Minibinder substitutions against a Sordariomycetes metallo-beta-lactamase domain protein

A phenylalanine on a target loop, flanked by prolines and isoleucines, was the most distinctive residue of this site. The target was a metallo-beta-lactamase domain-containing protein from Sordariomycetes, and the binder was a helical miniprotein of 73 residues. All structures and binding effects described here were computed, and none was observed experimentally.

Target sequence: MSFTPEPYDPVTAATWLVCVTCGTQFPTDDRSKVKTCHICDDPRQFVPASGQSFSTLEELGKTHRNEFTPCPADSRLTFISSTPKLAIGQRAILIQTPEGNILWDCISLLDEETISRIQALGGLRAIVISHPHFYSTHVQWARAFGCPVYLSAEDARWATMASAHQIPLASTETEVVSGVKAIKLGGHFPGSMVLLFDGRLLIADTLMTTASGVGGWEVDATGTSRSKPPGLNSFSFLYSIPNFIPLNLDEMSRMWGILKKYEFRATYGGFTGMDIEDEGVKGRVLESMKIQARHMGYGESEFMQTKL

Starting binder sequence: MADYRDRSEYDREYRRAFRASFRIQLADFYAVYYPPDEAGIRLRYVLKDVDGMSDQELFQYAFRFFEDIMSRR

This is the structural model for those sequences.
């Protein structure tokens, strides 16, 4: 799928079309110019039989607001999400550092209250977006805060707009500011990234946290004590999230070859509740890849011998 | 596995891998949300149902399953 982004045009941005499925914004209010969202016209997304539909920031602002939720484990992190659910329903994560604030990923709704709240926290030094499904309205965000938006170079063709704020990342690792690294793992998209900050790995859809990954295993649903059942993965590695189409062995092996070089004790997924605080979480990523590989028929592969 | 660009062979490989991987997702769900003795029984029945689905039926089922999981978070 090939798409040539249009130059950004700031006139009437509030009435520009926003894809209802993924929340990406197109630089036009003319439905005849955008019949489908190319990001969502893809086997990795659900396309309803009636076709894709569009809204605008003006319309969405009437019925949605953004909530700011401090991370319980680390007050330097703040989760930002729209309520009620908007588009995919992902969160962005604000990281406050001595070198400036970094926004990990993006959400579509940007209103005056959101701008004011982030400015009161010190504004944004940069925005880093993991992959095209979360591109949202990132040019609006970058303009509002006067900052660059880092996107993987491999995925840049998915963007709907061309803007001087957009900085394509070509390297596997980029230090956004001191202590904050963008790491390109690929997989879900060729340029899919994770972000590392002080042992905390922000994983978006690059690694998908499972319910058993966040669960308390000390008691079952009836309140009875138990051990964690064997063979459950903490993460899934997915080409398509909504219908659970997996990445193959070669992709998982390549991703691990990059990720193994980094140390982390926590992961934060793209959605509310996908938080893991565990000194052993890196080992749980590798074990999850092995569990998935075994179930996919690769139990005798060389990958199964990989050590932490 | 050969690097194969025939779409019909590529789609077959993905469908096999999808069904295998989806069984992990189901096992995870029942282990988290049901008591252990009940979880095993429910998983066995749902796996039987899933194994009988066409690929289209399974994609629709998987999407609804995803929505259910996300509503619990």
């Amino acid at each position: 799928m090939s798409f040539t982004p249009e130059p950004y045009d700031p006139v009437t941005a509030a009435t520009w079309l926003v894809c209802v499925t993924c929340g990406t914004q197109f630089p036009t209010d003319d439905r005849s110019k955008v019949k489908t969202c190319h990001i969502c016209d893809d086997p990795r997304q659900f396309v309803p039989a009636s076709g894709q539909s569009f809204s605008t920031l003006e319309e969405l602002g009437k019925t949605h607001r953004n909530e700011f939720t401090p991370c319980p484990a680390d007050s330097r992190l703040t989760f930002i999400s729209s309520t009620p659910k908007l588009a995919i329903g992902q969160r962005a994560i604000l990281i406050q550092t001595p070198e400036g604030n970094i926004l990990w990923d993006c959400i579509s709704l940007l209103d005056e209250e959101t701008i004011s709240r982030i400015q009161a926290l010190g504004g944004l030094r940069a925005i880093v977006i993991s992959h095209p499904h979360f591109y949202s309205t990132h040019v609006q965000w970058a303009r509002a805060f006067g900052c660059p938006v880092y996107l993987s170079a491999e995925d840049a063709r998915w963007a709907t707009m061309a803007s001087a704020h957009q900085i394509p990342l070509a390297s596997t690792e980029t230090e956004v500011v001191s202590g904050v690294k963008a790491i390109k793992l690929g997989g879900h998209f060729p340029g899919s990234m994770v972000l590392l900050f002080d042992g905390r790995l922000l994983i978006a859809d690059t690694l998908m946290t499972t319910a058993s990954g966040v669960g308390g295993w000390e008691v079952d649903a009836t309140g009875t004590s138990r051990s964690k059942p064997p063979g459950l993965n903490s993460f899934s590695f997915l080409y398509s999230i909504p219908n659970f189409i997996p990445l193959n062995l070669d992709e998982m092996s390549r991703m691990w070859g990059i990720l193994k070089k980094y140390e982390f004790r926590a992961t934060y997924g793209g959605f509310t509740g996908m938080d893991i605080e565990d000194e052993g979480v890196k080992g749980r990523v590798l074990e999850s890849m092995k569990i998935q590989a075994r179930h996919m028929g690769y139990g005798e592969s060389e990958f199964m011998q990989t050590k932490l | 596995m050969a690097d194969y660009r025939d779409r019909s062979e590529y789609d077959r490989e993905y469908r096999r891998a999808f069904r295998a991987s989806f069984r992990i997702q189901l096992a995870d769900f029942y282990a988290v949300y049901y008591p252990p003795d009940e979880a095993g029984i429910r998983l066995r029945y749902v796996l039987k149902d899933v194994d009988g689905m066409s690929d289209q039926e399974l994609f629709q089922y998987a999407f609804r399953f995803f929505e259910d999981i996300m509503s619990r978070r």

That phenylalanine, target F244, lay against the binder's first and third helices. The first helix also ran past target H295 and M296 and reached A211 and S212. Each variant was compared with the working design, the best one up to that point.

The first variant was F63->Y, in the third helix, where the phenylalanine rested on target F46 and P242. It ranked lower and was set aside. No reliable pose emerged, so the cost of the added hydroxyl had no structural explanation.

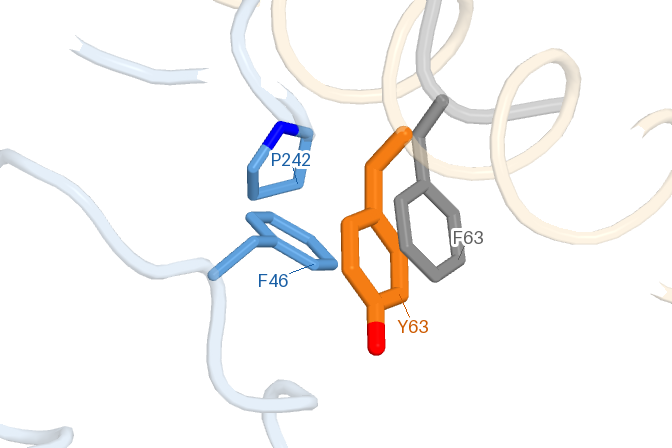
F63->Y beside target F46 and P242, with the old side chain gray, the new one orange and target residues blue. The close-ups each come from a single predicted structure, whose polar contacts are dashed; some don't hold up in repeat predictions, and the text doesn't count them.

A31->F enlarged a first-helix alanine that touched target L232 and hydrogen-bonded through its backbone to R226. Predicted affinity was lower, and alanine stayed. The variant could not be placed with confidence; the ring may have been too bulky for so close an approach.

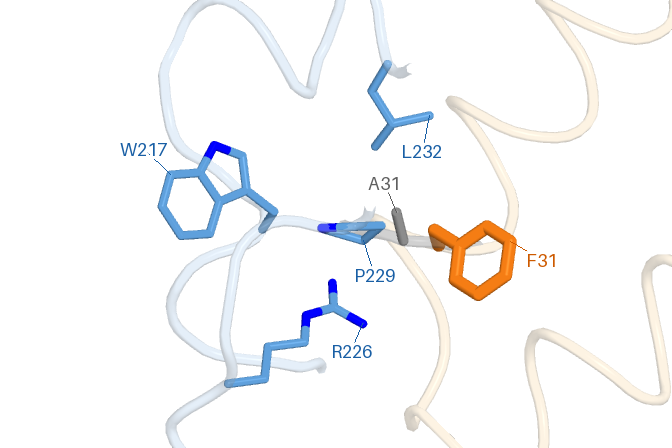
A31->F with target W217, R226, P229 and L232.

In the third helix, F66->K replaced a ring nestled against target I241, P242 and F244. This was a far poorer predicted binder and was dropped. Its pose was uncertain, but losing the ring and bringing a charge to a nonpolar patch were both plausible costs.

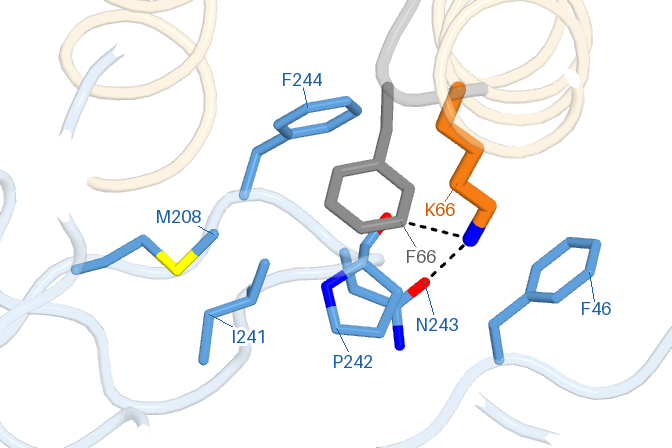
F66->K with target F46, M208 and I241 through F244.

R73->F changed the binder's last residue, which hydrogen-bonded to the backbone of target T209 and leaned on M274. The modelled interface improved, and the variant became the working design. The phenylalanine lay against target A211, V214, G273 and M274, suggesting that covering this nonpolar surface outweighed the lost bond. Binder V32 gained contact with target G216 and a backbone bond to R226, while binder D28 lost its bond to A211 and its packing against S212.

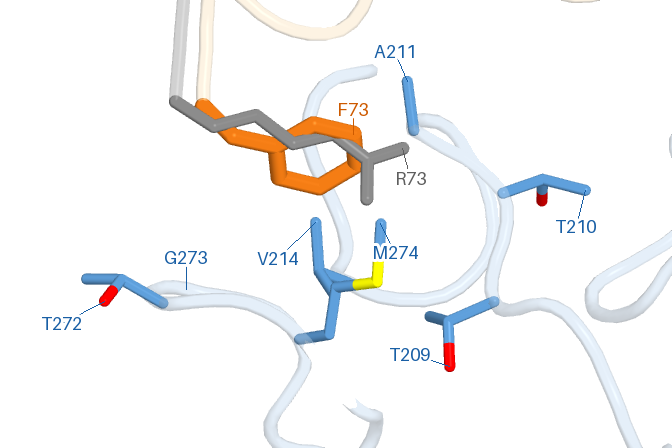
R73->F with target T209, A211, V214, G273 and M274.

D28->S shortened a first-helix aspartate that hydrogen-bonded to both the backbone and side chain of target S212. It ranked lower and was not kept. Serine held only the side-chain bond, and binder V32 lost its bond to target R226 while gaining contact with W217. The thinner hydrogen bonding may have mattered in this setting.

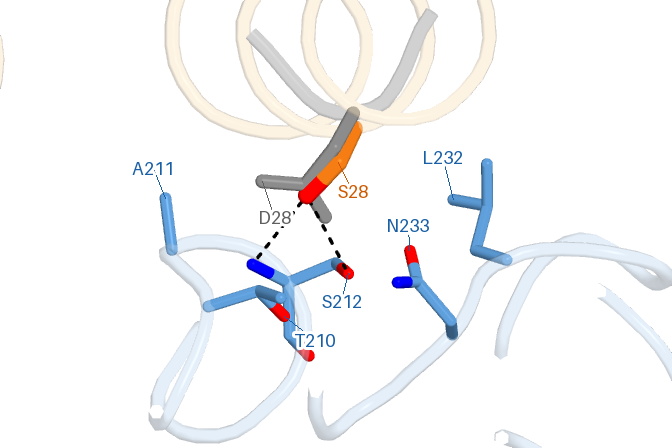
D28->S with target T210, A211, S212, L232 and N233.

D28->H put a ring in place of the same aspartate, still bonded to target S212. Predicted affinity was far lower, so aspartate remained. No dependable pose was found; histidine was probably too large to sit against the target backbone.

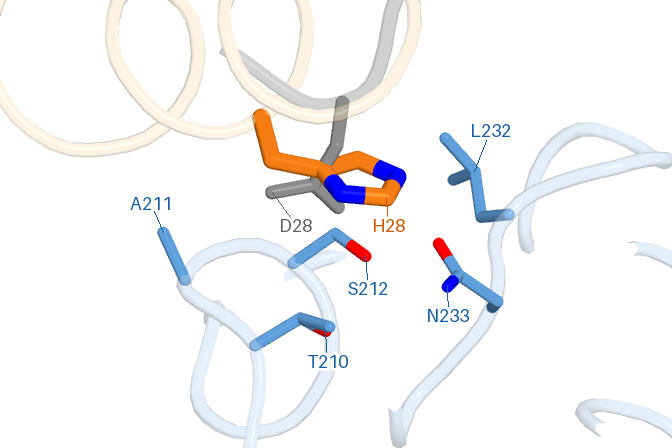
D28->H with target T210, A211, S212, L232 and N233.

Near the binder's N-terminus, D3->W replaced a loop residue that only grazed target P43 and Y239. The ranking was essentially unchanged, and the working design stood. Tryptophan reached target N248, while binder F59 lost contact with N243, apparently an even exchange at the edge of the interface.

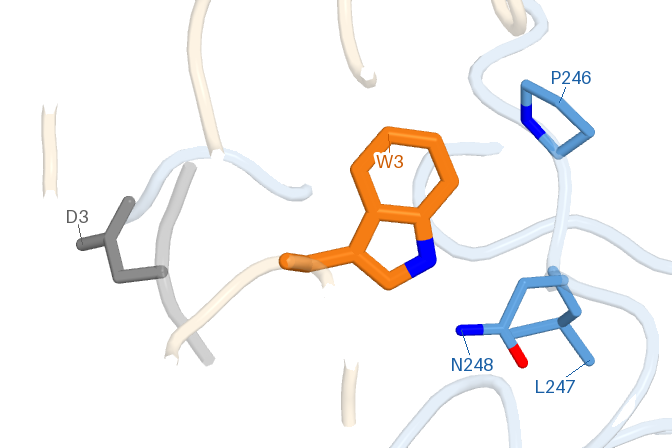
D3->W with target P246, L247 and N248, the old binder laid onto the new pose.

Q25->H altered a first-helix glutamine that hydrogen-bonded to target S236 and packed against F244. The variant was a better predicted binder and was carried forward. Histidine kept the F244 contact without the S236 bond, and binder V32 lost its contacts with target G216 and R226. A flat ring may have suited F244 better, though the contacts alone did not explain the gain.

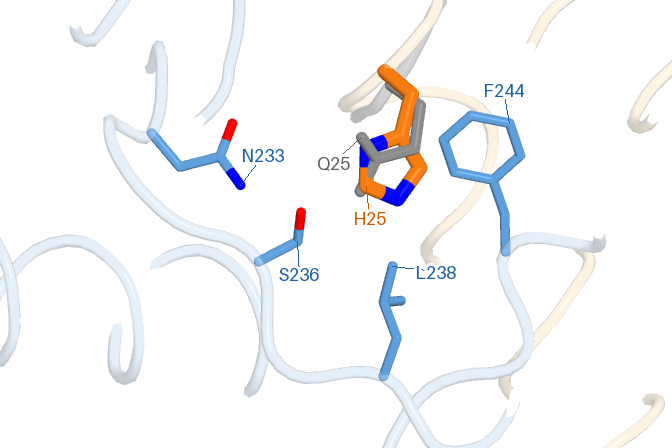
Q25->H with target N233, S236, L238 and F244.

A31->D brought a charge to the alanine that lay against target L232 and bonded through its backbone to R226. The modelled interface deteriorated sharply, and the substitution was discarded. There was no trustworthy pose. Together with the phenylalanine result, this suggested a tight, nonpolar spot suited to a small side chain.

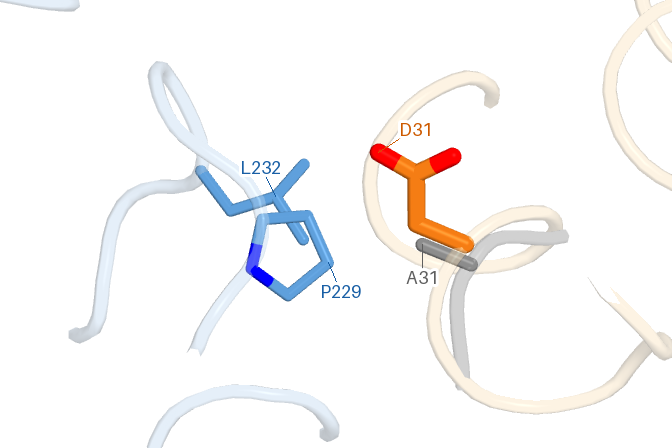
A31->D with target P229 and L232, the variant laid onto the earlier design's pose.

D28->S was tried again, now alongside binder H25, where the aspartate had regained its bond to the target A211 backbone and its packing on S212, and still held its S212 bonds. This time the variant ranked about level, and aspartate was retained. Serine bonded to both the backbone and side chain of S212. Keeping the backbone bond, which it had lost before, may have accounted for the difference.

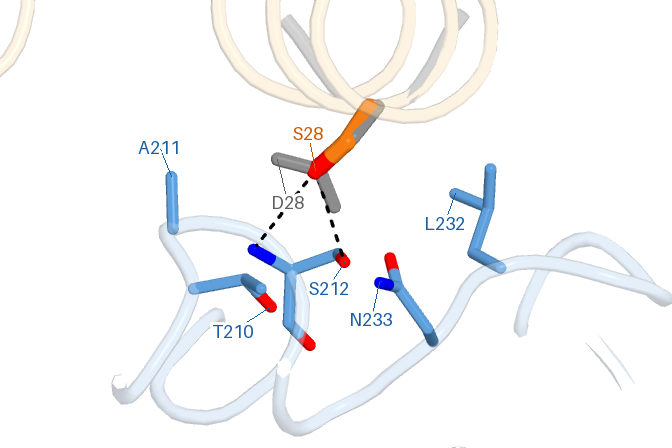
D28->S in the H25 design, with target T210, A211, S212, L232 and N233.

F66->V put a small, branched hydrophobic residue in place of the ring on target I241, P242 and F244. It ranked far lower and was not adopted. No pose was convincing, but since valine and lysine had both fared badly, the patch seemed to need the ring's size and shape as well as its nonpolar character.

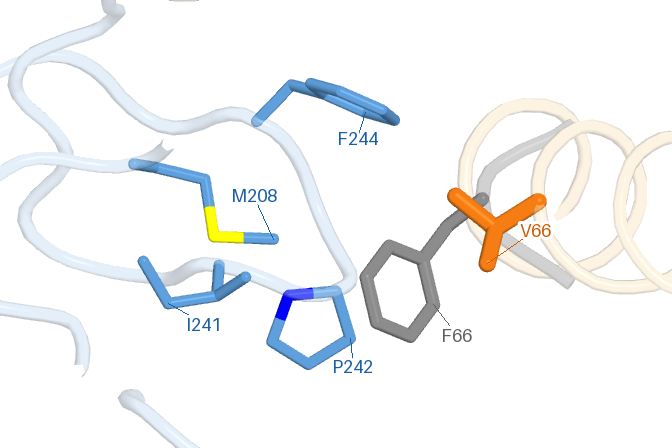
F66->V with target M208, I241, P242 and F244, the variant laid onto the earlier design's pose.

D28->Y exchanged the aspartate bonded to target A211 and S212 for a large aromatic residue. The result was a much poorer predicted binder, leaving the working design as it was. Like the histidine variant, it had no reliable pose, supporting the inference that this position lacked room for a ring.

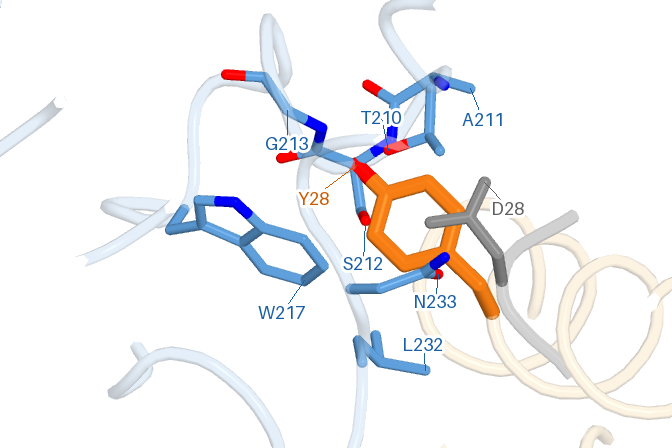
D28->Y with target A211, S212, G213, W217 and L232, the variant laid onto the earlier design's pose.

F63->Y was revisited in the design carrying H25 and F73, with the phenylalanine still on target F46 and P242. Predicted affinity was higher, and tyrosine joined the working design. It touched the same residues and showed no new hydrogen bond, so the contacts did not explain the reversal. Its value appeared to depend on the rest of the binder.

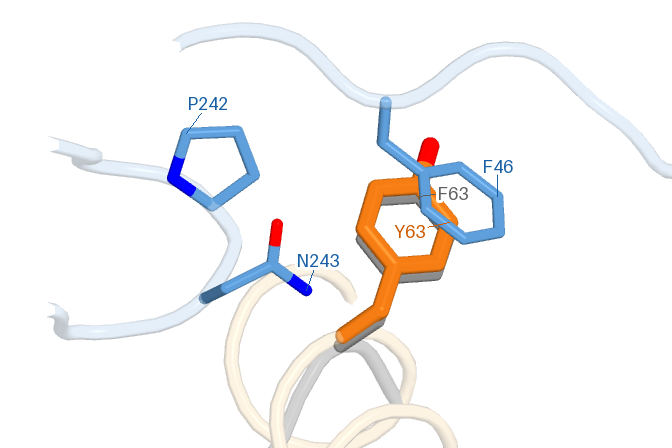
F63->Y with target F46, P242 and N243.

A20->D changed a first-helix alanine that just brushed target H295. The variant ranked far lower and was dropped. Aspartate made only glancing contact with H295 and M296. Binder D3 gained a salt bridge to target R44 and binder M70 reached M208, while binder Y4 and P35 lost target I245 and T222, respectively. A carboxylate partly shielded from water without a partner may have been the cost.

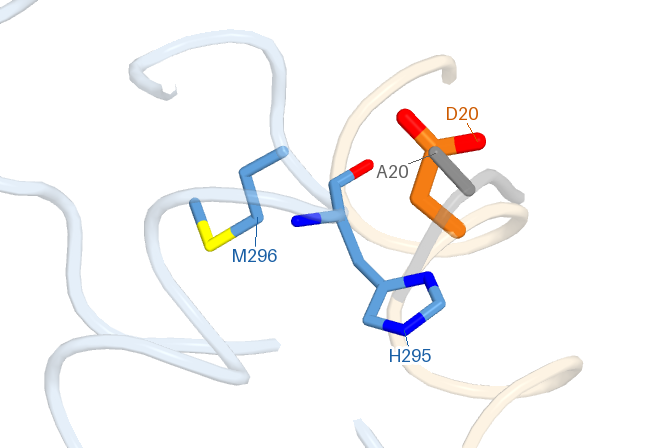
A20->D with target H295 and M296.

In the second helix, P36->D replaced a proline resting on target D220. Predicted affinity hardly moved, and proline stayed. Aspartate formed a salt bridge with target R226, while binder Y4 lost contact with I245. The new ion pair perhaps only made up for the packing it replaced.

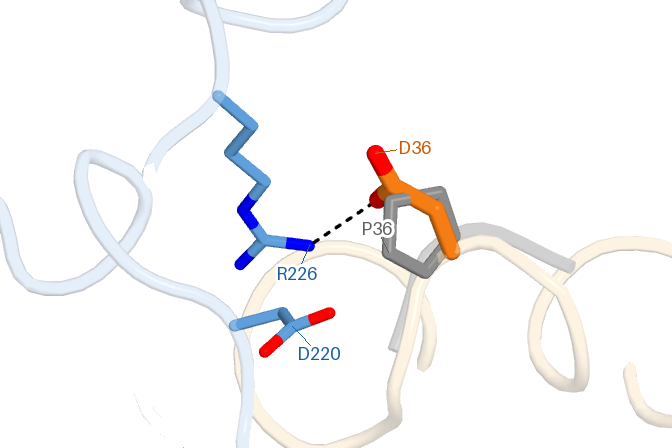
P36->D with target D220 and R226.

A17->H/A27->M changed two first-helix alanines, the former packed on target M296 and the latter scarcely reaching L232. The modelled interface improved, and both substitutions were kept. H17 packed against target M296 and Y298 and hydrogen-bonded to Y298, whereas M27 only skimmed G231, L232 and H295. Binder M70 also gained contact with target M208. The histidine's contacts offered a plausible reason, but neither substitution was tested alone, so the gain belonged to the pair.

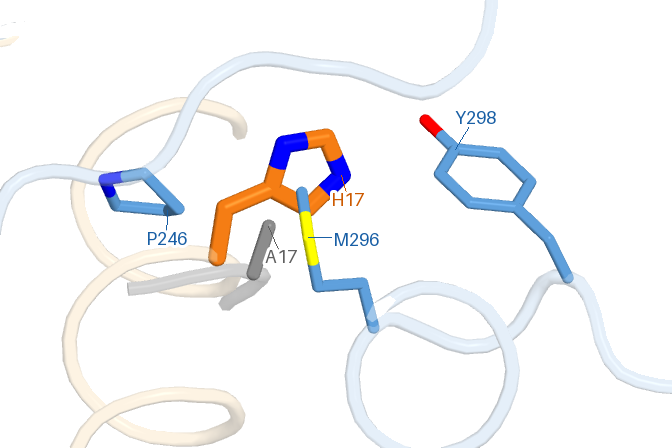
A17->H with target P246, M296 and Y298.

V32->A trimmed a first-helix valine that sat against target A211, S212 and W217. Predicted affinity was much lower, and valine was retained. The pose shifted, and alanine was left with a backbone bond to target R226. Binder D28, P35 and P36 lost packing on target S212, A221 and D220, respectively, although binder F18 gained contact with I245 and binder S21 bonded to the F244 backbone. Valine's bulk probably helped seat this end of the helix.

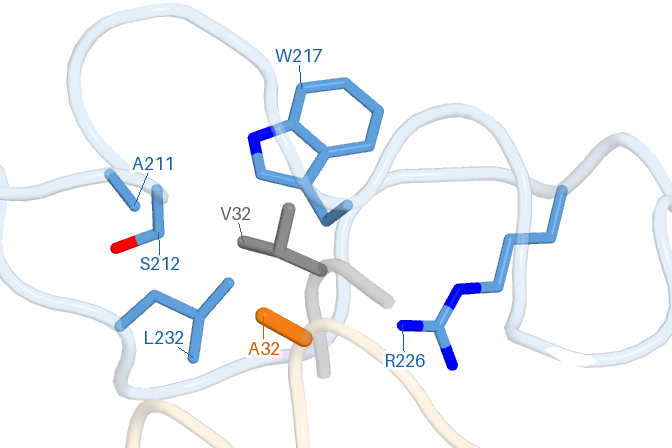
V32->A with target A211, S212, W217, R226 and L232.

The best design overall carried A17->H/Q25->H/A27->M/F63->Y/R73->F. It ranked far higher than the starting binder, and its interface was predicted with confidence.

Final binder sequence: MADYRDRSEYDREYRRHFRASFRIHLMDFYAVYYPPDEAGIRLRYVLKDVDGMSDQELFQYAYRFFEDIMSRF

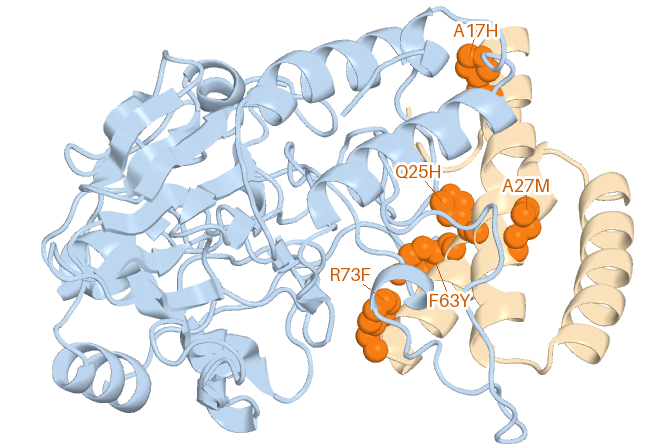
The final complex, with the target pale blue, the binder pale orange and the side chains that differ from the start as orange spheres.

The predictions favored a binder that surrounded target F244 with rings and nonpolar side chains, supplied here by F18, F22, H25, F65, F66 and I69. Binder position 66, which also covered target I241 and P242, did best as phenylalanine. Nearby, target F46 and P242 took an aromatic residue at binder position 63, with tyrosine preferred only in the later background. Phenylalanine at position 73 suited target A211, V214, G273 and M274 better than arginine. Toward target M296 and Y298, H17 was favored as part of a pair with M27.

Around target A211, S212, W217 and L232, the predictions favored a close fit: a small hydrogen-bonding residue at binder position 28, most consistently aspartate, then alanine at 31 and valine at 32. They disfavored rings at 28 or 31, aspartate at 20 or 31, lysine or valine at 66, and trimming 32 to alanine. New contacts at positions 3 and 36, even a salt bridge, brought no predicted benefit.